Q: The target is a cupin type-2 domain-containing protein from Corynebacterium: MNPSIPGLTITELPESLARPETERRLPSTGRIFKAPGADIISFTFSPGQVLGDHHAPYPITVHCLIGEVDFAIGEDTIRMKEGTLLHLEEGITHHVQATADATEPATILVSLLTGGREAQQ

The starting binder is a nanobody, numbered sequentially along its chain: EVQLVESGGGLVQPGGSLRLSCAASDYNFDVYDMGWYRQAPGKGREFVAAILLGGIKLYADSVKGRFTISRDNSKNTVYLQMNSLRAEDTAVYYCAADESGRVNYEYWGQGTQVTVSS

A model of the two together, with the target as the first chain:
Amino acid sequence: MNPSIPGLTITELPESLARPETERRLPSTGRIFKAPGADIISFTFSPGQVLGDHHAPYPITVHCLIGEVDFAIGEDTIRMKEGTLLHLEEGITHHVQATADATEPATILVSLLTGGREAQQ
Amino acid sequence: EVQLVESGGGLVQPGGSLRLSCAASDYNFDVYDMGWYRQAPGKGREFVAAILLGGIKLYADSVKGRFTISRDNSKNTVYLQMNSLRAEDTAVYYCAADESGRVNYEYWGQGTQVTVSS
């Protein structure tokens, strides 16, 4: 049981990670928590799933927790393996997808570094 | 559980615009991934656009650059702005919502008809 302490937000992974879904074209999502300065979201990619070209209105970190995904910016693709952590500046278009050879789900943790401001559209 | 009600469909000329709205009944609207799907006669339901947790917007290739999804959490509403409409966009448009971690989109609206014809 997690304590209730003012200013503290705590959760346990992996129980809060997005569960795999195979009947969607998009990855499943799961908010880990939303707190002042950060919005923490997991994405779980079953084989064949793609989070197509998009950008965030905040800087983000992306941490590959389970399995592998392909993270692409323009013509450049980075195979993110378990433990790979990256930072991306706001406004940069990217896409993320299950690897072509995936047979099992993969999960990334995305931290939106909001700095206490609301998202721009 | 959430109830979804679409509005804003109608008849429009090619090249015209429509704005669809989807009002949600759940007071904690920002925990849902929201999406728009469409179904033309004789075809399966097709993905159009989604706005996910964190404000991520996704579009089917067939609508990129013409359609814009947005949400207003203070009004529990998601919108689909449809510009440069074509005959091929004719369909019933459905709003869908999914609480994170679900197997499928759990909640669907009743649909609103969009017809693009001369």

A: All structures and outcomes here are computed predictions, with no binding measurements behind them.

Q: Binder L58, in CDR2, rests against target L26, L51, G52 and H54. Would L58R be preferred over the starting design?

A: No, the starting design is predicted to bind far better. The variant has no reliable pose, so its contacts are unknown. A long, charged side chain probably suits this largely nonpolar patch poorly.

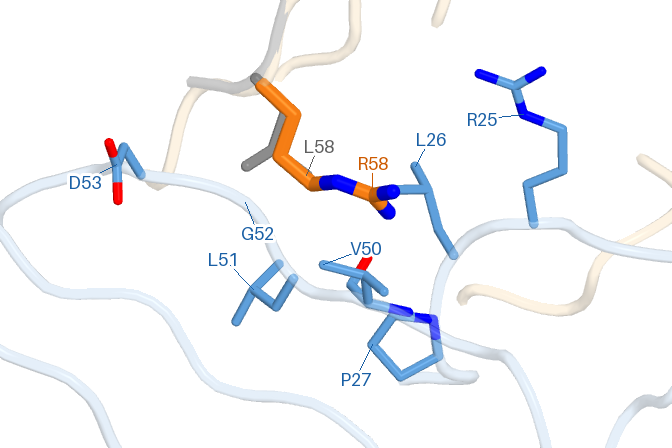
L58R laid onto the earlier pose near target L26, L51 and G52, with the old side chain gray, the new one orange and target residues blue. Here and below, any dashes link polar atoms that lie close in one sampled model; the text goes by what most predictions agree on, which may be fewer bonds.

Q: In CDR3, binder D98 forms a salt bridge with target R24, while Y105 has no steady contact. D98T/Y105K would impair recognition. True?

A: Not true; predicted recognition improves, and this becomes the working design. T98 only grazes R24, and K105 makes no lasting contact. The contacts don't explain the gain, but that salt bridge appears dispensable.

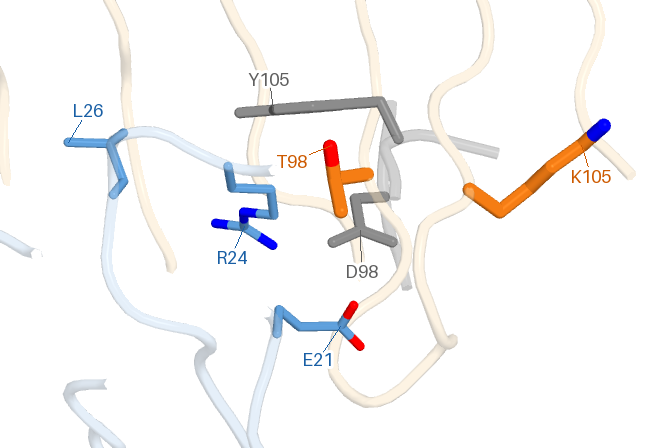
D98T/Y105K with target E21, R24 and L26.

Q: Binder D30, in CDR1, brushes target R31, and G101, in CDR3, hydrogen-bonds to target T29 backbone to backbone. What does D30A/G101D do to binding?

A: Decline, as modelled. A30 still brushes R31, but D101 loses the backbone bond, and binder framework residue F47 leaves target R25. Glycine may let the loop approach T29 more easily, though either replacement could be responsible.

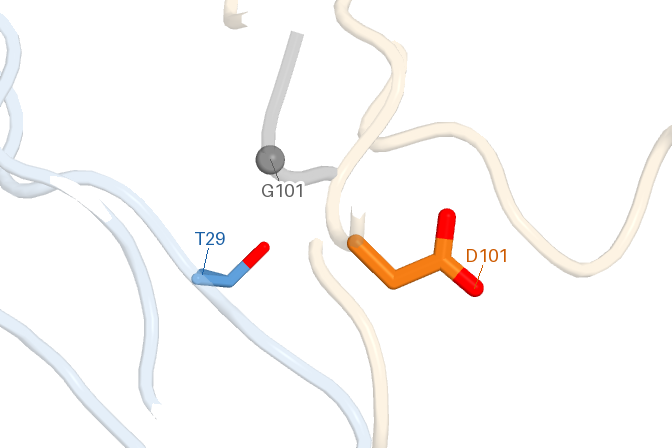
G101D beside target T29.

Q: Binder D33, in CDR1, makes a salt bridge with target R24 and both hydrogen-bonds to and leans on T29. Binder L53, in CDR2, lies against target R31 and I41. Would D33E/L53N make the binder better?

A: Probably not; the prediction is worse. E33 keeps T29 but loses the salt bridge, N53 retains only I41, and binder I56 slips off target F43. Altered reach at 33 and weaker nonpolar packing at 53 may both contribute.

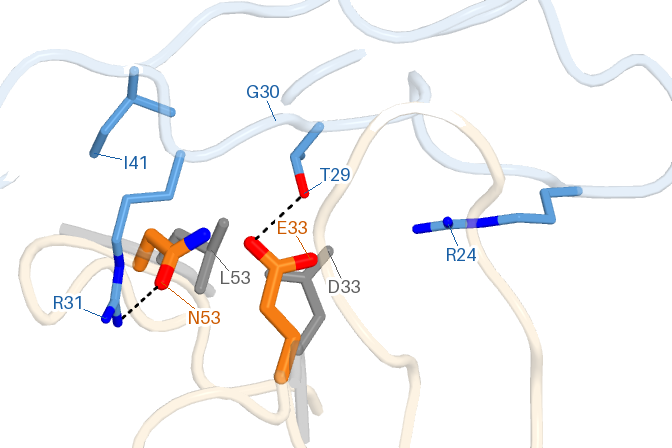
D33E/L53N near target R24, T29, R31 and I41.

Q: Binder V31, in CDR1, has no steady contact, and V103, in CDR3, skims target E21. Would V31D/V103T be preferred over the working design?

A: Yes, it is predicted to bind better, and both replacements carry forward. Binder D31 forms a salt bridge with target R31, while T103 has no consistent partner. Binder I56 gains packing on target L51, and binder N104 bonds to the backbone of target R19. The new charge pair is a plausible reason, although V31D is not tested alone.

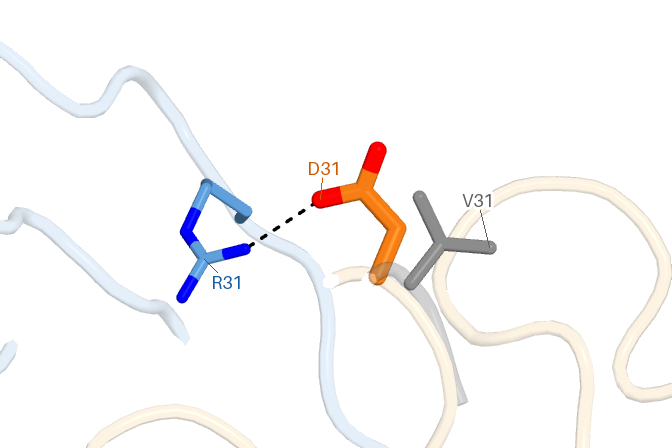
V31D beside target R31.

Q: Binder D30 now has a backbone hydrogen bond to target R31 and salt bridges with R31 and K34. D30E would impair recognition. True?

A: Not true; predicted recognition stays about steady, and the working design keeps D30. E30 holds only the K34 salt bridge. Retaining a negative charge beside these basic residues may be enough.

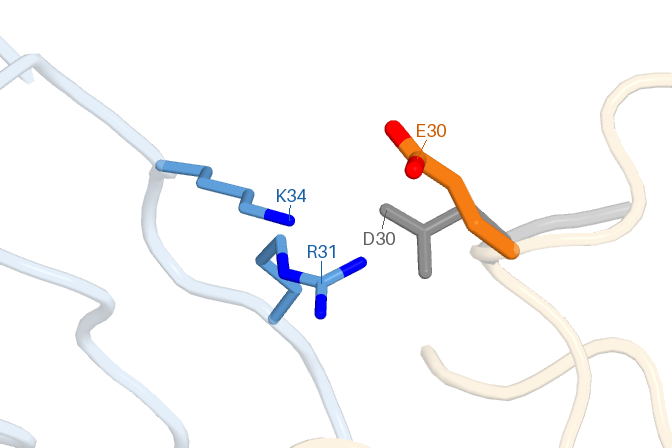
D30E with target R31 and K34.

Q: In CDR2, binder A50 just reaches target L26, and L53 sits against target T29, G30, R31 and I41. What is the effect of A50E/L53I?

A: None to speak of in the prediction, so neither is kept. E50 gains a salt bridge with target R24 and packs on L26, while I53 preserves leucine's contacts. Binder I56 loses target L51, and binder S100 trades packing on T29 for a hydrogen bond. Gains and losses may cancel.

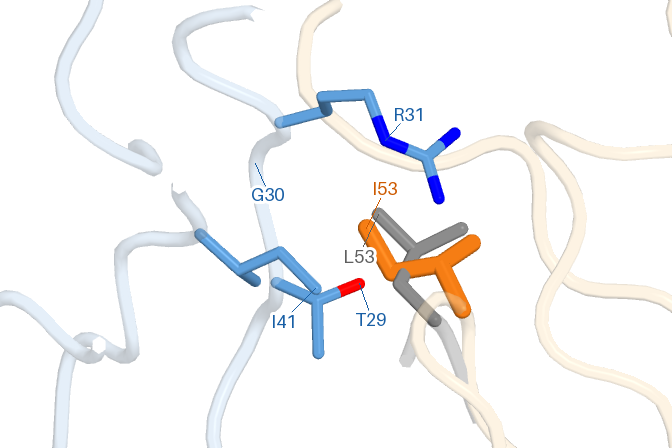
L53I among target T29, G30, R31 and I41.

Q: Binder D30 pairs with target R31 and K34, and binder T98 lightly touches target R24. Would D30W/T98Y make the binder better?

A: Probably not; it is predicted to be worse. W30 keeps the backbone bond and lies against R31 and K34, but cannot form salt bridges. Y98 hydrogen-bonds to target E21 and packs on E21 and R24, and CDR3 gains bonds to the target backbone. These additions may not repay the lost charge pairing.

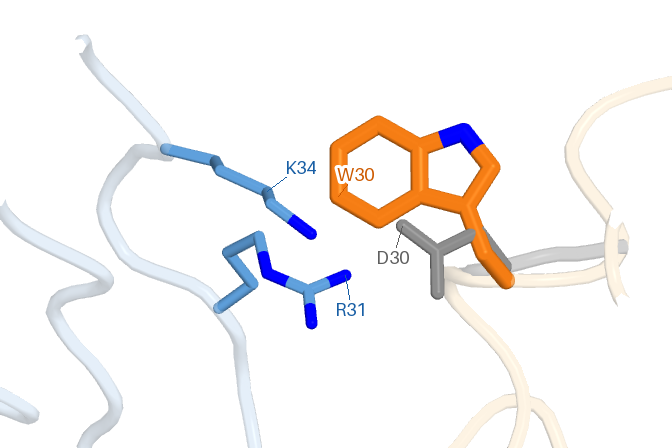
D30W beside target R31 and K34.

Q: Binder L53 contacts target T29, G30, R31 and I41, while I56, also in CDR2, nestles against target F43, L51 and H54. Would L53I/I56S be preferred?

A: No, the working design is expected to bind better. I53 keeps all but G30, whereas S56 retains only H54. Since L53I appeared in an earlier variant with little net effect, the likelier cause is that small, polar serine leaves F43 and L51 uncovered.

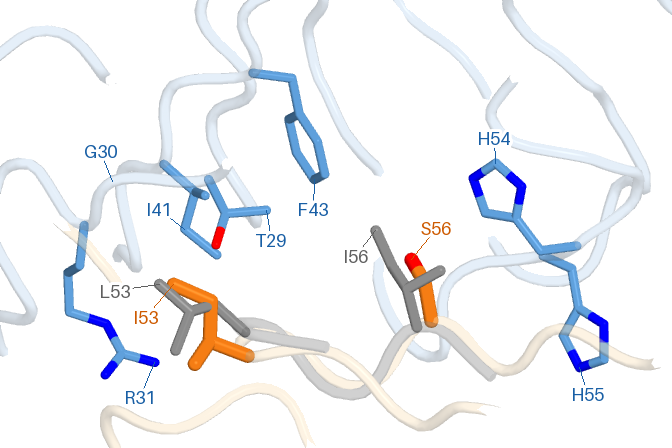
L53I/I56S near target R31, I41, F43 and H54.

Q: In CDR3, binder R102 bonds through its backbone to target R19, with their positive charges close together. Binder N104 bonds to the R19 backbone. R102Y/N104W would impair recognition. True?

A: True, predicted recognition suffers. Y102 hardly reaches R19, and W104 rests on target E21 and R24. The hydrogen bonds to R19 are gone, which may outweigh any relief from charge repulsion.

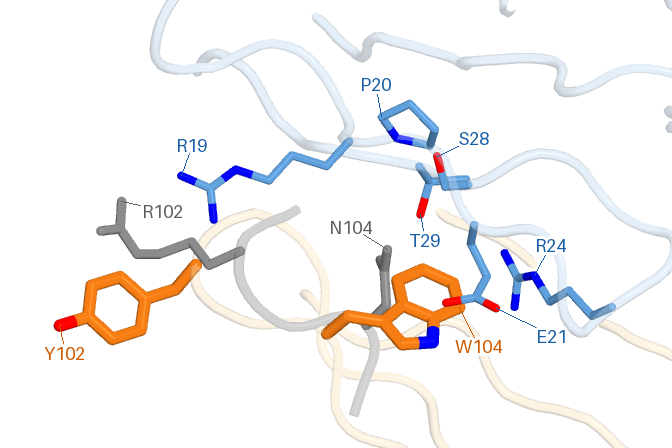
R102Y/N104W near target R19, E21 and R24.

Q: Binder N104 has that hydrogen bond to the target R19 backbone. What does N104Q alone do?

A: Improvement, by prediction, and it joins the working design. Q104 packs against target R19, E21 and S28, hydrogen-bonds to R24 through both backbone and side chain, and reaches the T29 backbone. Binder G101 and T103 gain backbone bonds to R19, though S100 stops packing on T29. One extra methylene seems to bring the neutral amide within reach of more partners and help seat the loop.

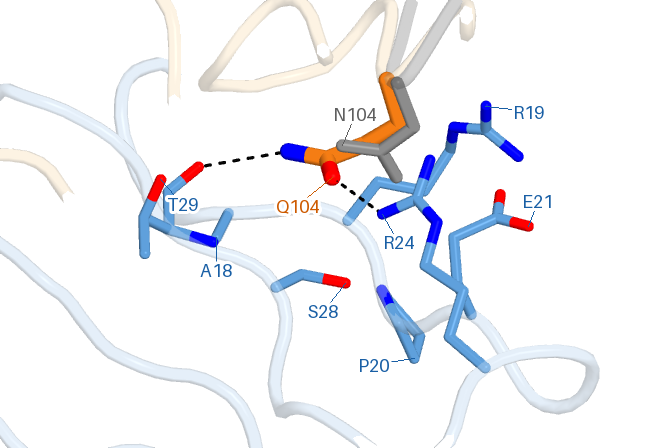
N104Q among target R19, E21, R24, S28 and T29.

Q: Binder D33 bonds to and leans on target T29, and binder L58 covers target L26, L51, G52 and H54. Would D33K/L58F make the binder better?

A: Probably not; it looks far worse in the prediction, with no trustworthy pose to inspect. Lysine reverses a charge near the target's arginines, and phenylalanine may crowd leucine's site. Either could be the cause.

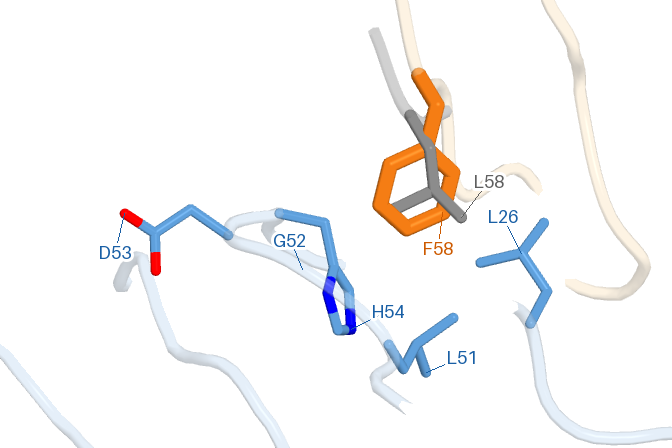
L58F near target L26, L51, G52 and H54.

Q: In CDR2, binder L52 grazes target L26, T29, F43 and L51, while L53 presses on target T29, R31 and I41. Would L52F/L53G be preferred?

A: No, the working design is predicted to bind far better. F52 packs on T29, F43 and L51, but G53 makes only glancing contacts. The salt bridge to target R31 shifts from binder D31 to D33, and binder L58 loses target H54. Moving bulk from 53 to 52 appears to unsettle the surrounding interface.

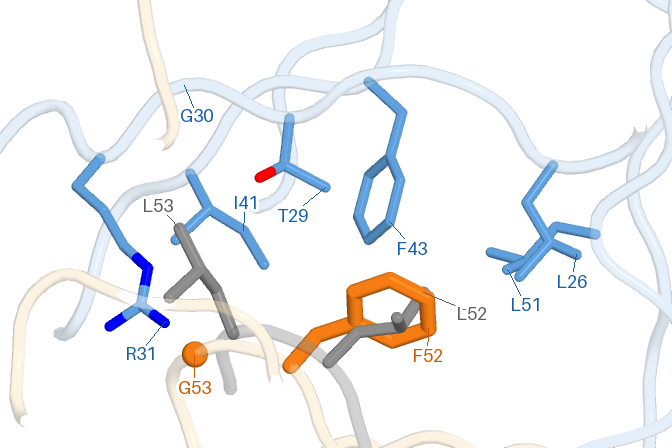
L52F/L53G near target T29, R31, I41, F43 and L51.

Q: Binder L58 lies on target L26, L51, G52 and H54, and binder Q104 engages target R19, E21, R24, S28 and T29. L58I/Q104N would impair recognition. True?

A: True, according to the prediction. I58 keeps the same partners, but N104 falls back to bonding with the R19 backbone, and binder G101 and T103 lose their bonds to R19. This undoes the N104Q gain, so the shorter amide is the likely cause.

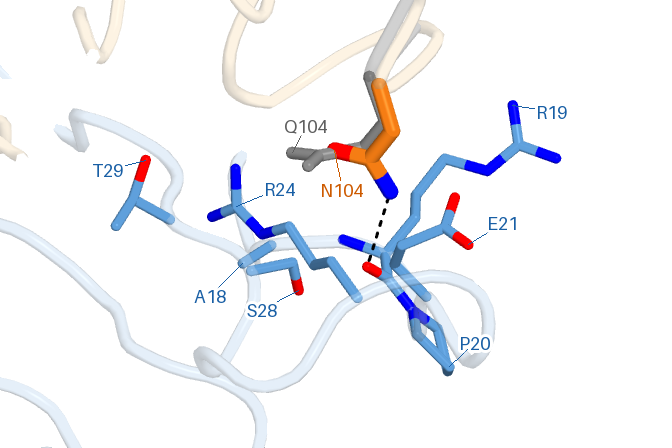
Q104N among target R19, E21, R24, S28 and T29.

Q: Binder G101 makes backbone bonds with target R19 and T29, and Q104 has that same network, including target E21. What does G101H/Q104E do?

A: Decline, as computed. H101 still bonds to R19 and T29 and adds contacts with target S16, G30 and R31. E104 loses glutamine's network and puts a negative charge near E21, while binder R102 and T103 release R19. Repulsion is a plausible cause, though histidine's bulk could also shift the loop.

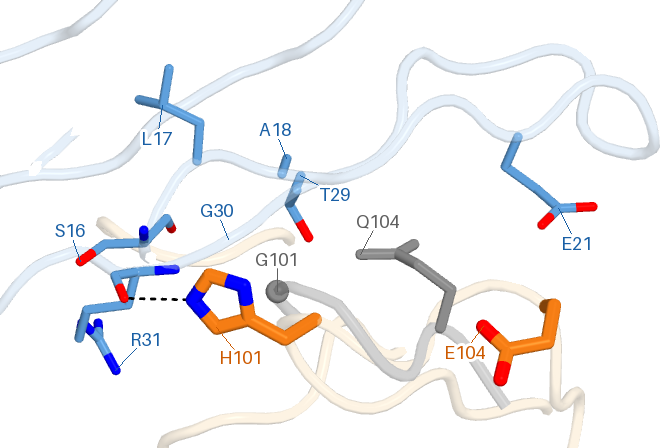
G101H/Q104E near target S16, E21, T29 and R31.

Q: Binder L53 rests on target T29, R31 and I41, and binder T98 skims target R24. Would L53E/T98W make the binder better?

A: Probably not; the predicted result is far worse. E53 gains a salt bridge with R31 but loses T29, and W98 packs on R24. Binder F47 leaves target R25, and binder G101 and T103 let go of target R19. A charge beside nonpolar I41, or a large ring at 98, may disturb the fit.

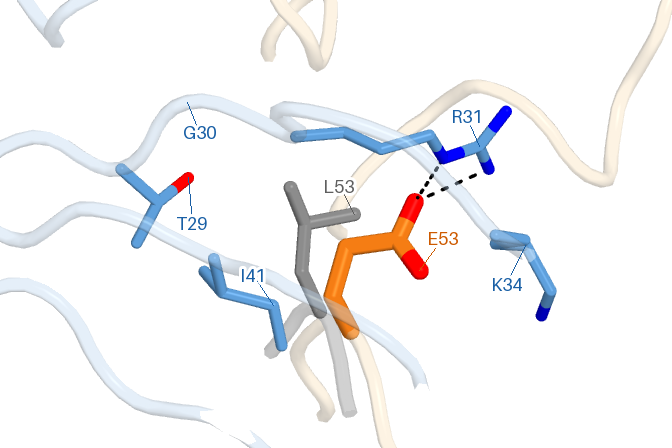
L53E near target T29, R31 and I41.

Q: Binder T103 bonds through its backbone to target R19, and Q104 reaches target R19, E21, R24, S28 and T29. Would T103S/Q104G be preferred?

A: No, predicted binding is far better for the working design. Both new residues merely brush E21. Binder G101 loses its bond to R19, and F47 loses target R25. Removing glutamine's side chain probably takes away the loop's anchor, and serine may add to the loss.

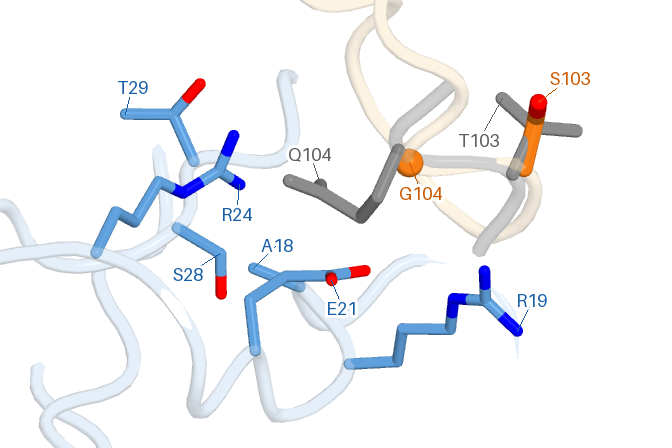
T103S/Q104G near target R19, E21, R24 and T29.

Q: Binder L52 lightly touches target L26, T29, F43 and L51, and binder I56 packs against target F43, L51 and H54. L52I/I56N would impair recognition. True?

A: True, and the predicted loss is large. I52 keeps the same light contacts. N56 hydrogen-bonds to and rests on H54 but abandons F43 and L51, and binder L58 loses H54. As with serine, a polar residue at 56 seems a poor substitute for hydrophobic packing.

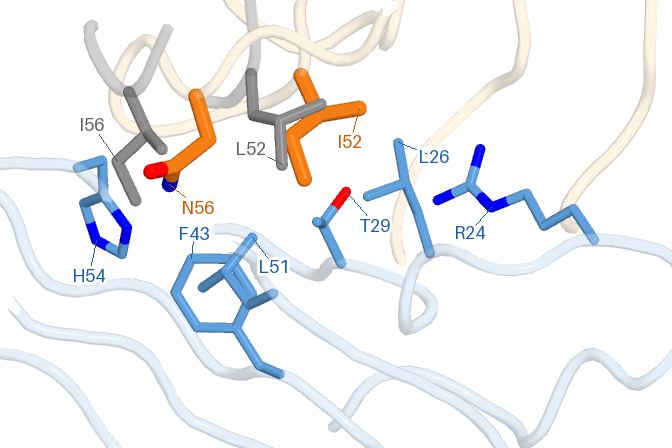
L52I/I56N near target L26, F43, L51 and H54.

Q: Which design is best overall?

A: The working design carrying V31D/D98T/V103T/N104Q/Y105K, which is predicted to bind far better than the start, with a confidently modelled interface.

Its sequence is: EVQLVESGGGLVQPGGSLRLSCAASDYNFDDYDMGWYRQAPGKGREFVAAILLGGIKLYADSVKGRFTISRDNSKNTVYLQMNSLRAEDTAVYYCAATESGRTQKEYWGQGTQVTVSS

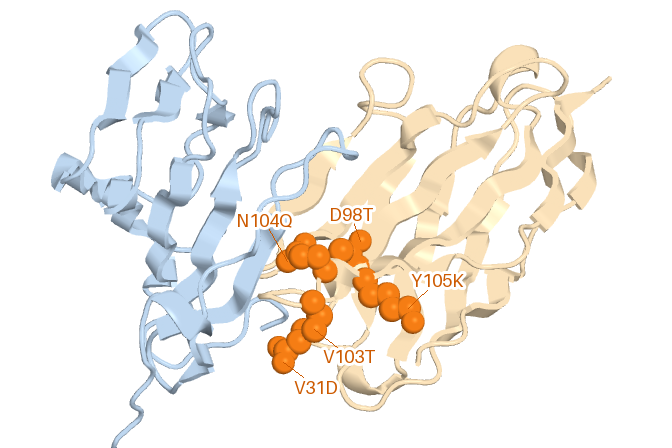
The final complex, with the target pale blue, the binder pale orange and side chains that differ from the start as orange spheres.

Q: What does this target want from a binder?

A: The predictions favor acidic residues in CDR1, with binder D30 and D31 facing target R31, D30 also reaching K34, and D33 against T29. Glutamate is tolerated at 30.

In CDR2 they favor medium-sized hydrophobic side chains: binder L53 against target T29, R31 and I41, I56 against F43, L51 and H54, and L58 against L26, L51, G52 and H54.

In CDR3 they favor a long, neutral amide at 104, bonding to target R24 and T29, while the backbone of binder G101, R102 and T103 holds target R19. Binder E106 pairs with target R24, and framework F47 rests on R25.

Variants fare worse with polar or charged residues at binder 53, 56 or 58, large aromatics at 98, a side chain at 101, or a shorter, acidic or aromatic residue at 104. Most of these come in pairs, so individual blame is uncertain. Extra contacts do not by themselves improve predicted binding, particularly when the hydrophobic packing or the backbone bonds to R19 are lost.